The target is a DUF1642 domain-containing protein from Niallia circulans.

Target sequence: MTNVKPTLPREVANAIESLRNEGRDNYSIIRIIFGTPKSQLETDIQSFAYEISGKKNVDLLMSALINGYEVEQSPEDKLREYYDKLSDEMNTLPAASHSWLIRHAERDGIHKAIQILGITIDGINS

Starting minibinder: SAEEEYERNLREYYFLQEQLEVLREYKQARAERQAASGEELSEEEAILNEVLDEQEAELIRRMEETAAALEAQ

Co-folded model of the target and the binder:
Amino acid sequence: MTNVKPTLPREVANAIESLRNEGRDNYSIIRIIFGTPKSQLETDIQSFAYEISGKKNVDLLMSALINGYEVEQSPEDKLREYYDKLSDEMNTLPAASHSWLIRHAERDGIHKAIQILGITIDGINS
Amino acid sequence: SAEEEYERNLREYYFLQEQLEVLREYKQARAERQAASGEELSEEEAILNEVLDEQEAELIRRMEETAAALEAQ
């Protein structure tokens, strides 16, 4: 099987890293899944493992520990990434070209949308 | 109260049962993937198998302890 890195929720990823900073190895963390949690960090990991029957998330968590993982992006992070992509593409296009104008309009739409929602996103409207 | 203790033990027994079922299914899925691959078991996979076996034995012991507590009630 190809070694695709799973994506973990931020809370679960933070719990794993906190335990690793305490010196816990992967096997110690695996024992949490099938044991009694002794802290909120351990509870967060176990709760994820058993979410909706637990069978799919146990396999995912094991793969994340062994192969590494990525952290789930927030909606704001995803929107910032898309906004930055549009800006980068505009830097390579002739000003006021059709392709440039499309991307400019998309950025304007993003600005209007987050203003209406009352959201502030660093790198867009901060 | 005795009724509250009994209910805690019963909930623990069923949760341990779920943990054991999940563990056994995970072990079976790993064994099937390893058999299908035809590859020799790596040292890392062997160590993980030992950890999982230890956890299975521990879950069984905890289920036996909880079952004994329920029978005493």
């Amino acid at each position: 099987m190809t070694n695709v890195k799973p994506t973990l929720p931020r809370e679960v990823a933070n719990a794993i890293e906190s335990l690793r900073n305490e010196g816990r190895d992967n096997y110690s963390i695996i024992r949490i899944i099938f044991g009694t949690p002794k802290s909120q960090l351990e509870t967060d990991i176990q709760s994820f493992a058993y979410e909706i029957s637990g069978k799919k998330n146990v396999d995912l968590l094991m793969s994340a520990l062994i192969n590494g993982y990525e952290v789930e992006q927030s909606p704001e992070d995803k929107l910032r990434e898309y906004y930055d992509k549009l800006s980068d593409e505009m830097n390579t296009l002739p000003a006021a070209s059709h392709s440039w104008l499309i991307r400019h309009a998309e950025r304007d739409g993003i600005h209007k949308a987050i203003q209406i929602l009352g959201i502030t996103i660093d790198g867009i409207n901060s | 109260s005795a009724e509250e203790e009994y209910e805690r033990n019963l909930r623990e027994y069923y949760f341990l049962q779920e943990q054991l079922e999940v563990l056994r299914e995970y072990k079976q899925a790993r064994a099937e993937r390893q058999a299908a691959s035809g590859e020799e078991l790596s040292e890392e996979e062997a160590i993980l198998n030992e950890v999982l076996d230890e956890q299975e034995a521990e879950l069984i012991r905890r289920m036996e302890e909880t079952a004994a507590a329920l029978e005493a009630q």

All structures here were predicted, and the binding outcomes were computed from them rather than measured.

## Variant 1: I47E

The predicted verdict on I47E in the binder was weaker binding. I47, on helix 2, had packed against target Y27, and with glutamate there the complex could not be placed with confidence. A carboxylate was probably a poor partner for that aromatic ring.

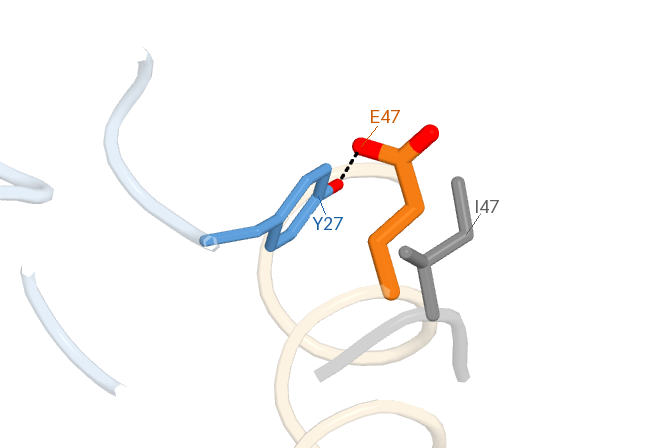
I47E beside target Y27, with the old side chain in gray, the new one in orange and target residues in blue. Each close-up shows one of several predicted models, with close polar atoms joined by dashes; only those that persist from model to model count as bonds in the text.

## Variant 2: I47K

By the model's reckoning, I47K made a far stronger binder, and it became the parent. Lysine kept the packing on target Y27, plausibly because its long chain and positive tip both suit an aromatic face. Elsewhere, binder E18 picked up target Y50, while binder Y26 let go of target V58.

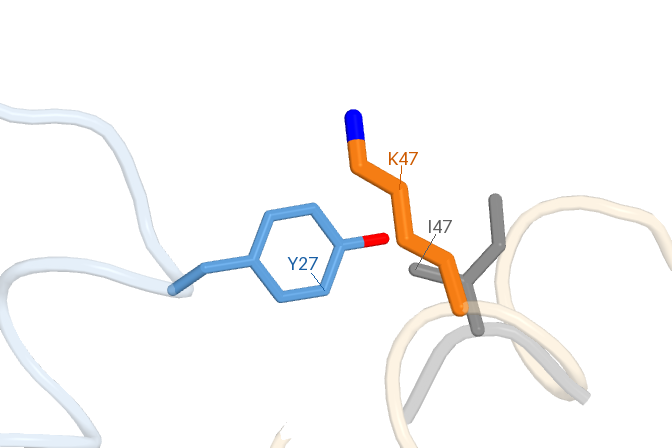
I47K next to target Y27.

## Variant 3: L52S

With L52S, the predicted complex was much looser than the parent's. L52 on helix 2 had only grazed target I30, F34 and M62, and serine made no lasting contact. Binder E18 also lost target Y50, and binder E44 lost its backbone hydrogen bond to target Y27, though other contacts formed. The leucine may have filled hydrophobic space that supported the helices.

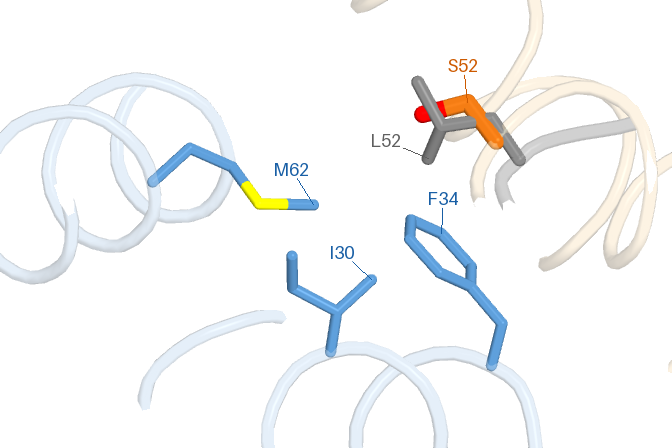
L52S with target I30, F34 and M62.

## Variant 4: Y26K, K47H, R62M

For predicted binding, combining Y26K, K47H and R62M was highly detrimental. In the parent, Y26 on helix 1 had rested on target M62, K47 had lain against target Y27, and R62 on helix 2 had hydrogen bonded to target T36. The variant gave no reliable binding mode, and the blame could not be assigned to one mutation.

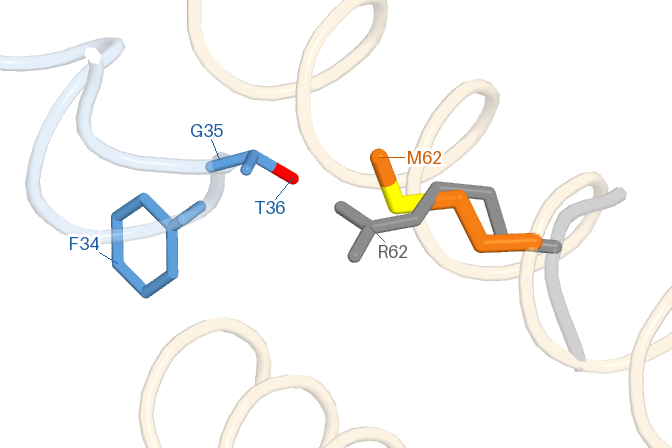
R62M near target F34, G35 and T36, with the variant laid onto the parent's pose.

## Variant 5: L59E

Following L59E, the binder was expected to hold the target less tightly. Glutamate still touched target F34 from helix 2, as leucine had, but it brought a charge to a hydrophobic ring, a likely cost. Binder F15 and E18 both lost target Y50, although binder Q19 gained a hydrogen bond to it.

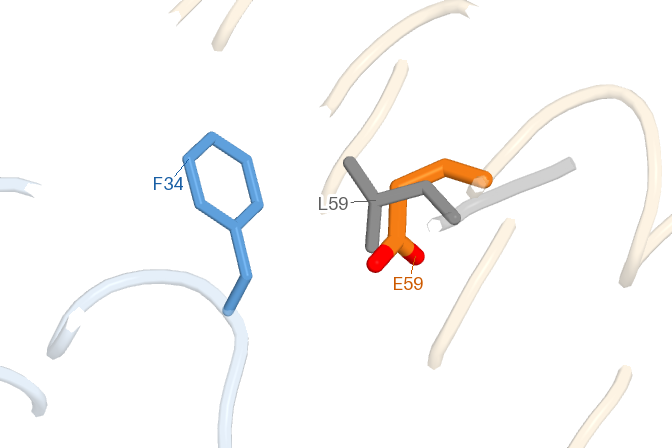
L59E against target F34.

## Variant 6: L52W

The computed verdict on L52W was much weaker binding. Leucine's light contact with target I30, F34 and M62 gave way to a complex with no trustworthy arrangement. Since serine had also fared badly, the space probably called for a medium-sized hydrophobic residue, with too little room for an indole.

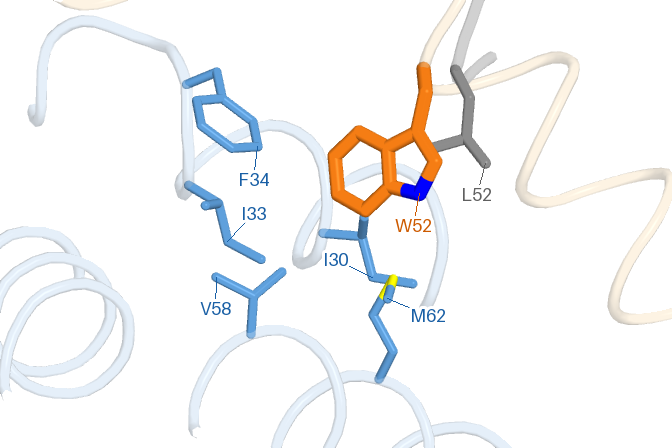
L52W among target I30, I33, F34, V58 and M62.

## Variant 7: E25F, Y26N, L59Y

The model judged the E25F, Y26N and L59Y variant a far weaker binder than the parent. On helix 1, F25 packed on target K55 and K56 but could not keep glutamate's salt bridge to K55. Binder N26 left target M62 and hydrogen bonded to the backbone of target K55, V58 and D59. Binder Y59 stayed on target F34 and added a hydrogen bond to its backbone.

The pose shifted, pulling binder F15 off target Q46 and Y50. The new hydrogen bonds apparently did not repay these losses, though no mutation's share was isolated.

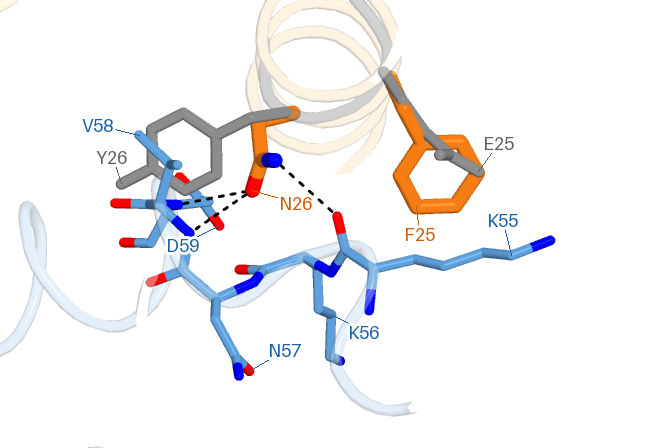
Y26N and E25F near target K55, K56, V58 and D59, with the parent laid onto the new pose.

## Variant 8: L48M

The complex bearing L48M was predicted to be about as tight as the parent's, so the parent stayed. Methionine on helix 2 kept leucine's contact with target Y27 and reached target I30, while binder E44 lost its backbone hydrogen bond to Y27. A flexible hydrophobic residue of similar size seemed a fair substitute.

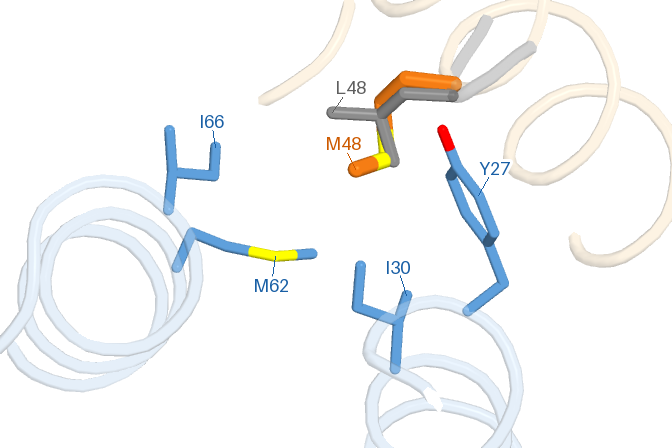
L48M with target Y27, I30, M62 and I66.

## Variant 9: F15I, Q19R, Q55Y

Together, F15I, Q19R and Q55Y were very harmful to modelled binding. On helix 1, F15 had covered target Q46 and Y50, and Q19 had hydrogen bonded to the backbone of target I33 while touching F34 and Y50. On helix 2, Q55 had packed on target R31 and F34. With all three replaced, the binder's placement became uncertain, and no single culprit could be named.

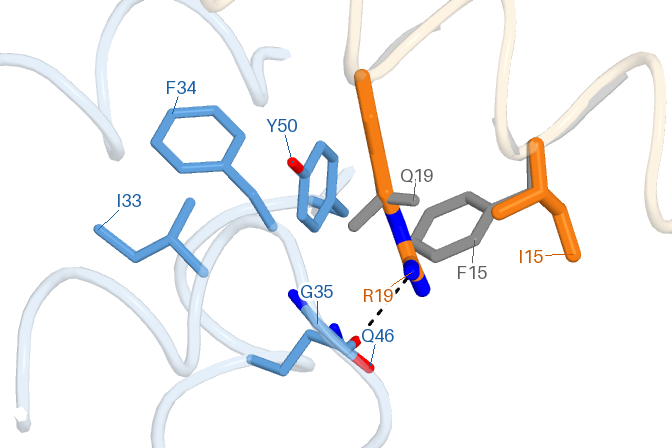
Q19R and F15I near target I33, F34, G35, Q46 and Y50.

## Variant 10: Y6R, E12R, N49D

After Y6R, E12R and N49D, the binder was expected to bind more tightly, and all three were carried into the new parent. Positions 6 and 12 on helix 1 and position 49 on helix 2 had no persistent target contact before or after. The contacts therefore did not explain the gain, and it could be credited only to the set.

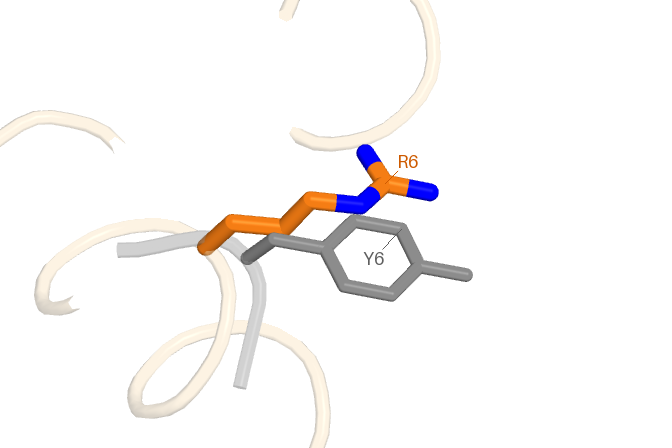
Y6R, with no target residue close enough to draw.

## Variant 11: Q55E

The predicted verdict on Q55E was improved binding, and this variant became the parent. Glutamate kept glutamine's packing on target R31 and F34 and added a salt bridge to R31, which binder E54 also engaged. The likely benefit was a complementary charge with almost no change in shape.

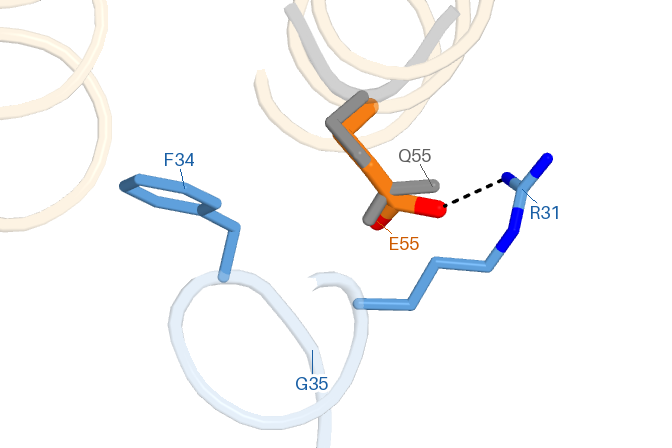
Q55E with target R31, F34 and G35.

## Variant 12: Y26R

By the model's estimate, Y26R made a much weaker binder than the parent. Tyrosine had packed on target M62, and arginine left no convincing pose. The earlier lysine and asparagine variants carried other mutations, but this lone change suggested that the methionine was better served by an aromatic ring than by a polar or charged group.

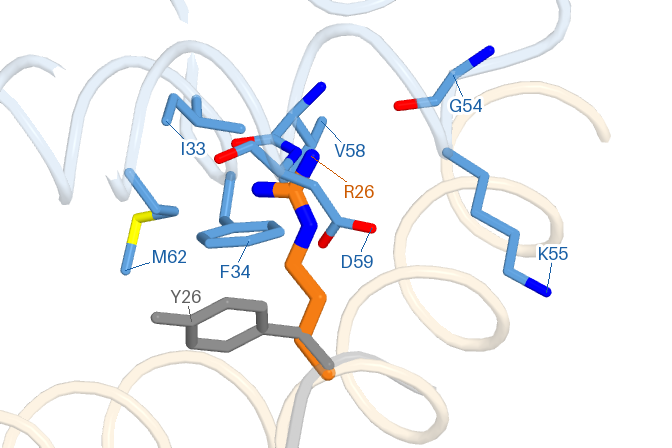
Y26R near target F34, V58, D59 and M62, with the variant laid onto the parent's pose.

## Variant 13: A46E

With A46E, the modelled complex was essentially as tight as the parent's, and the mutation was not kept. Neither alanine nor glutamate at this helix 2 position made steady contact with the target, so the added charge presumably sat in solvent.

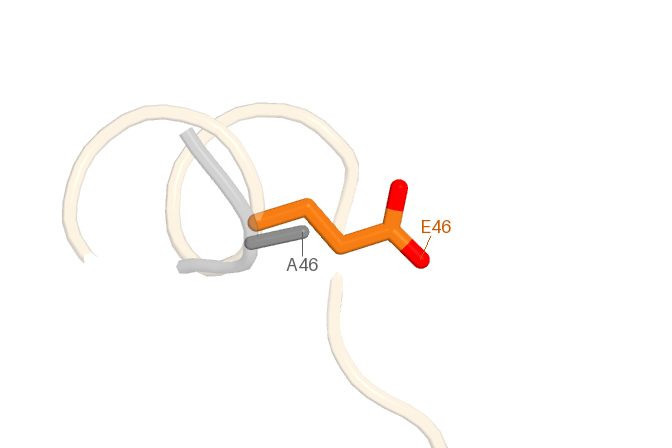
A46E, with no target residue near enough to show.

## Variant 14: L48E

For computed binding, L48E was strongly detrimental. In the current parent, L48 packed on target I30 and M62. Glutamate left both, instead touching target Y27 and making a backbone hydrogen bond with it. The pose shifted, binder Y26 lost target M62, and binder E44 and K47 lost target Y27. The hydrophobic patch probably could not accommodate a charge.

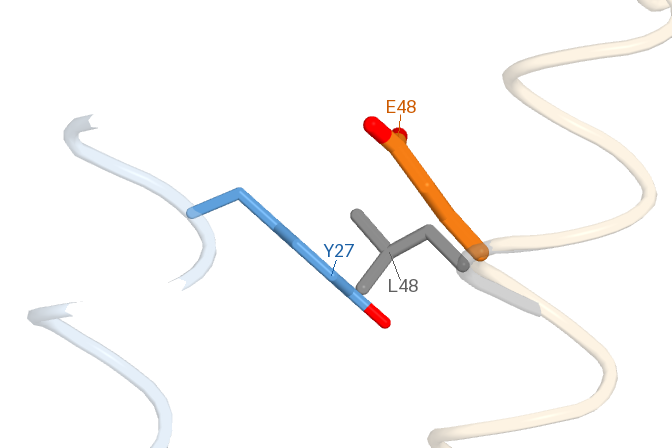
L48E beside target Y27, with the parent laid onto the new pose.

## Variant 15: F15A

Following F15A, the binder was predicted to bind less tightly. Alanine could not reach target Q46 and Y50, where the phenyl ring had packed, and binder L48 also lost target M62. The ring probably supplied useful buried surface at this end of helix 1's contact patch.

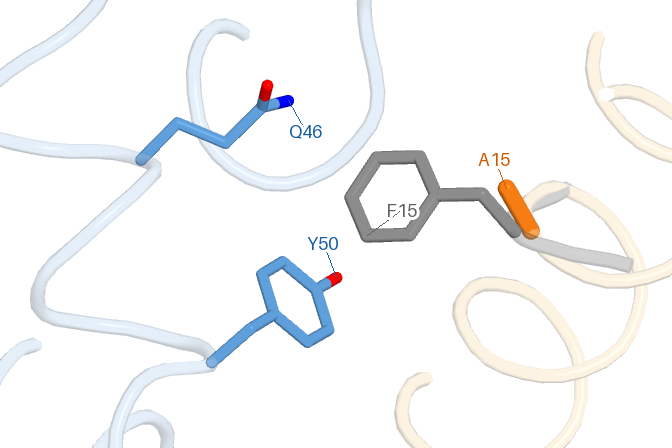
F15A with target Q46 and Y50.

## Variant 16: L48W

The modelled verdict on L48W was much worse binding. Tryptophan kept leucine's contacts with target I30 and M62 and spread onto target N26, Y27 and I66, but binder E44 lost its backbone hydrogen bond to Y27. Methionine had lost that bond without penalty, so excess bulk seemed the likelier problem. Touching more of the target did not mean fitting it better.

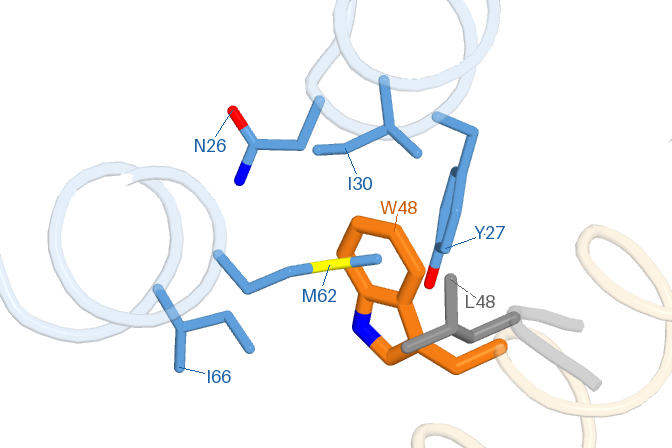
L48W among target N26, Y27, I30, M62 and I66.

## Variant 17: V51Q

The model made V51Q out to be a far weaker binder than the parent. V51 on helix 2 had nestled against target Y27 and R31, and with glutamine no dependable complex emerged. A longer, polar side chain probably fitted poorly between the ring and the arginine's aliphatic stem.

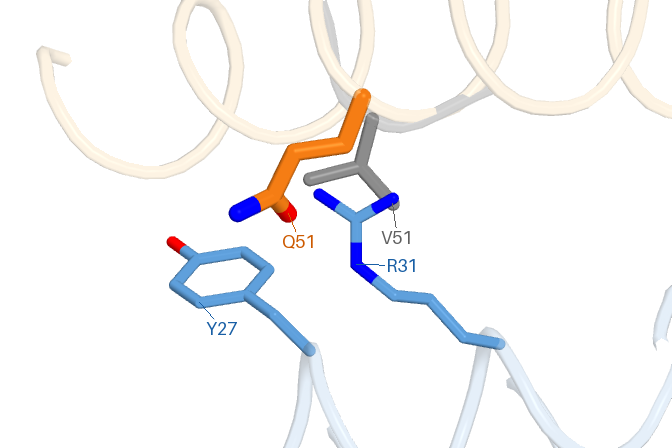
V51Q with target Y27 and R31.

## Variant 18: E18K

The complex bearing E18K was predicted to be about as tight as the parent's, and the mutation was not carried forward. Lysine on helix 1 kept glutamate's packing on target Y50, and also touched target S53 and hydrogen bonded to its backbone. Either charge seemed acceptable here, perhaps because the new bond was exposed to water.

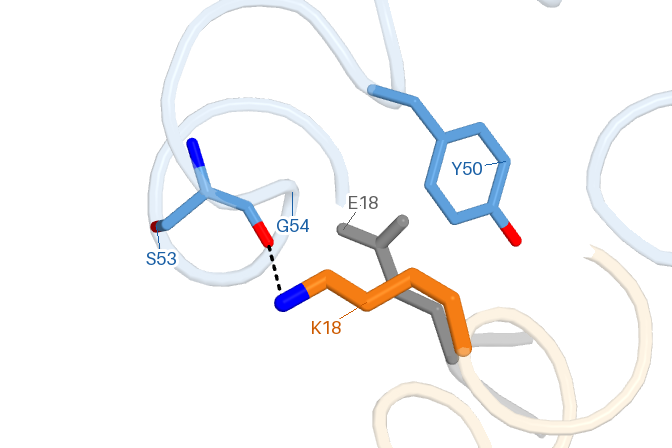
E18K with target Y50, S53 and G54.

## What the target wants

The best design overall was variant 11, which carried Y6R, E12R, I47K, N49D and Q55E and was predicted to bind far better than the start.

Final sequence: SAEEERERNLRRYYFLQEQLEVLREYKQARAERQAASGEELSEEEAKLDEVLDEEEAELIRRMEETAAALEAQ

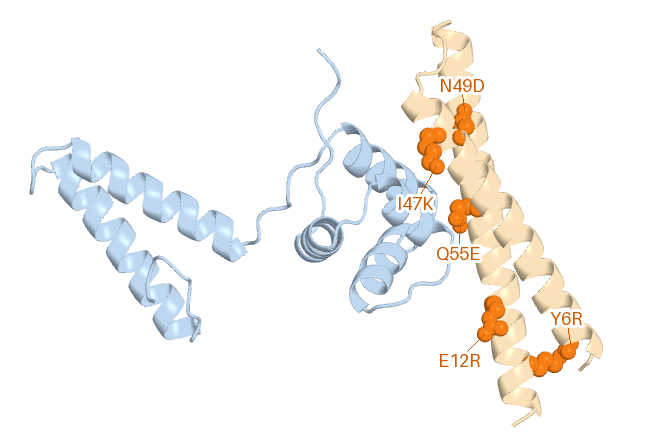
The whole final complex, with the target in pale blue, the binder in pale orange and side chains that differ from the start as orange spheres.

On helix 1, the predictions favored aromatic rings at binder position 15, against target Q46 and Y50, and position 26, against target M62. Binder Q19 hydrogen bonded to the backbone of target I33 and G35, binder V22 and L23 covered target Y50, V58 and F34, and binder E25 paired with target K55. None of those four was tested alone.

On helix 2, they favored lysine at 47 against target Y27, leucine or methionine at 48 near target I30, a compact valine at 51, and leucine at 52 and 59 near target F34. Glutamate at 55 joined binder E54 in pairing with target R31, while binder R62 hydrogen bonded to target T36.

The predictions argued against acids at binder positions 47, 48 and 59, tryptophan at 48 or 52, arginine at 26, glutamine at 51, and trimming 15 or 52 to a small residue. Positions 18 and 46 tolerated a change of charge. Overall, the favored design kept snug, moderately sized aliphatic residues in the hydrophobic center and placed complementary charges around it.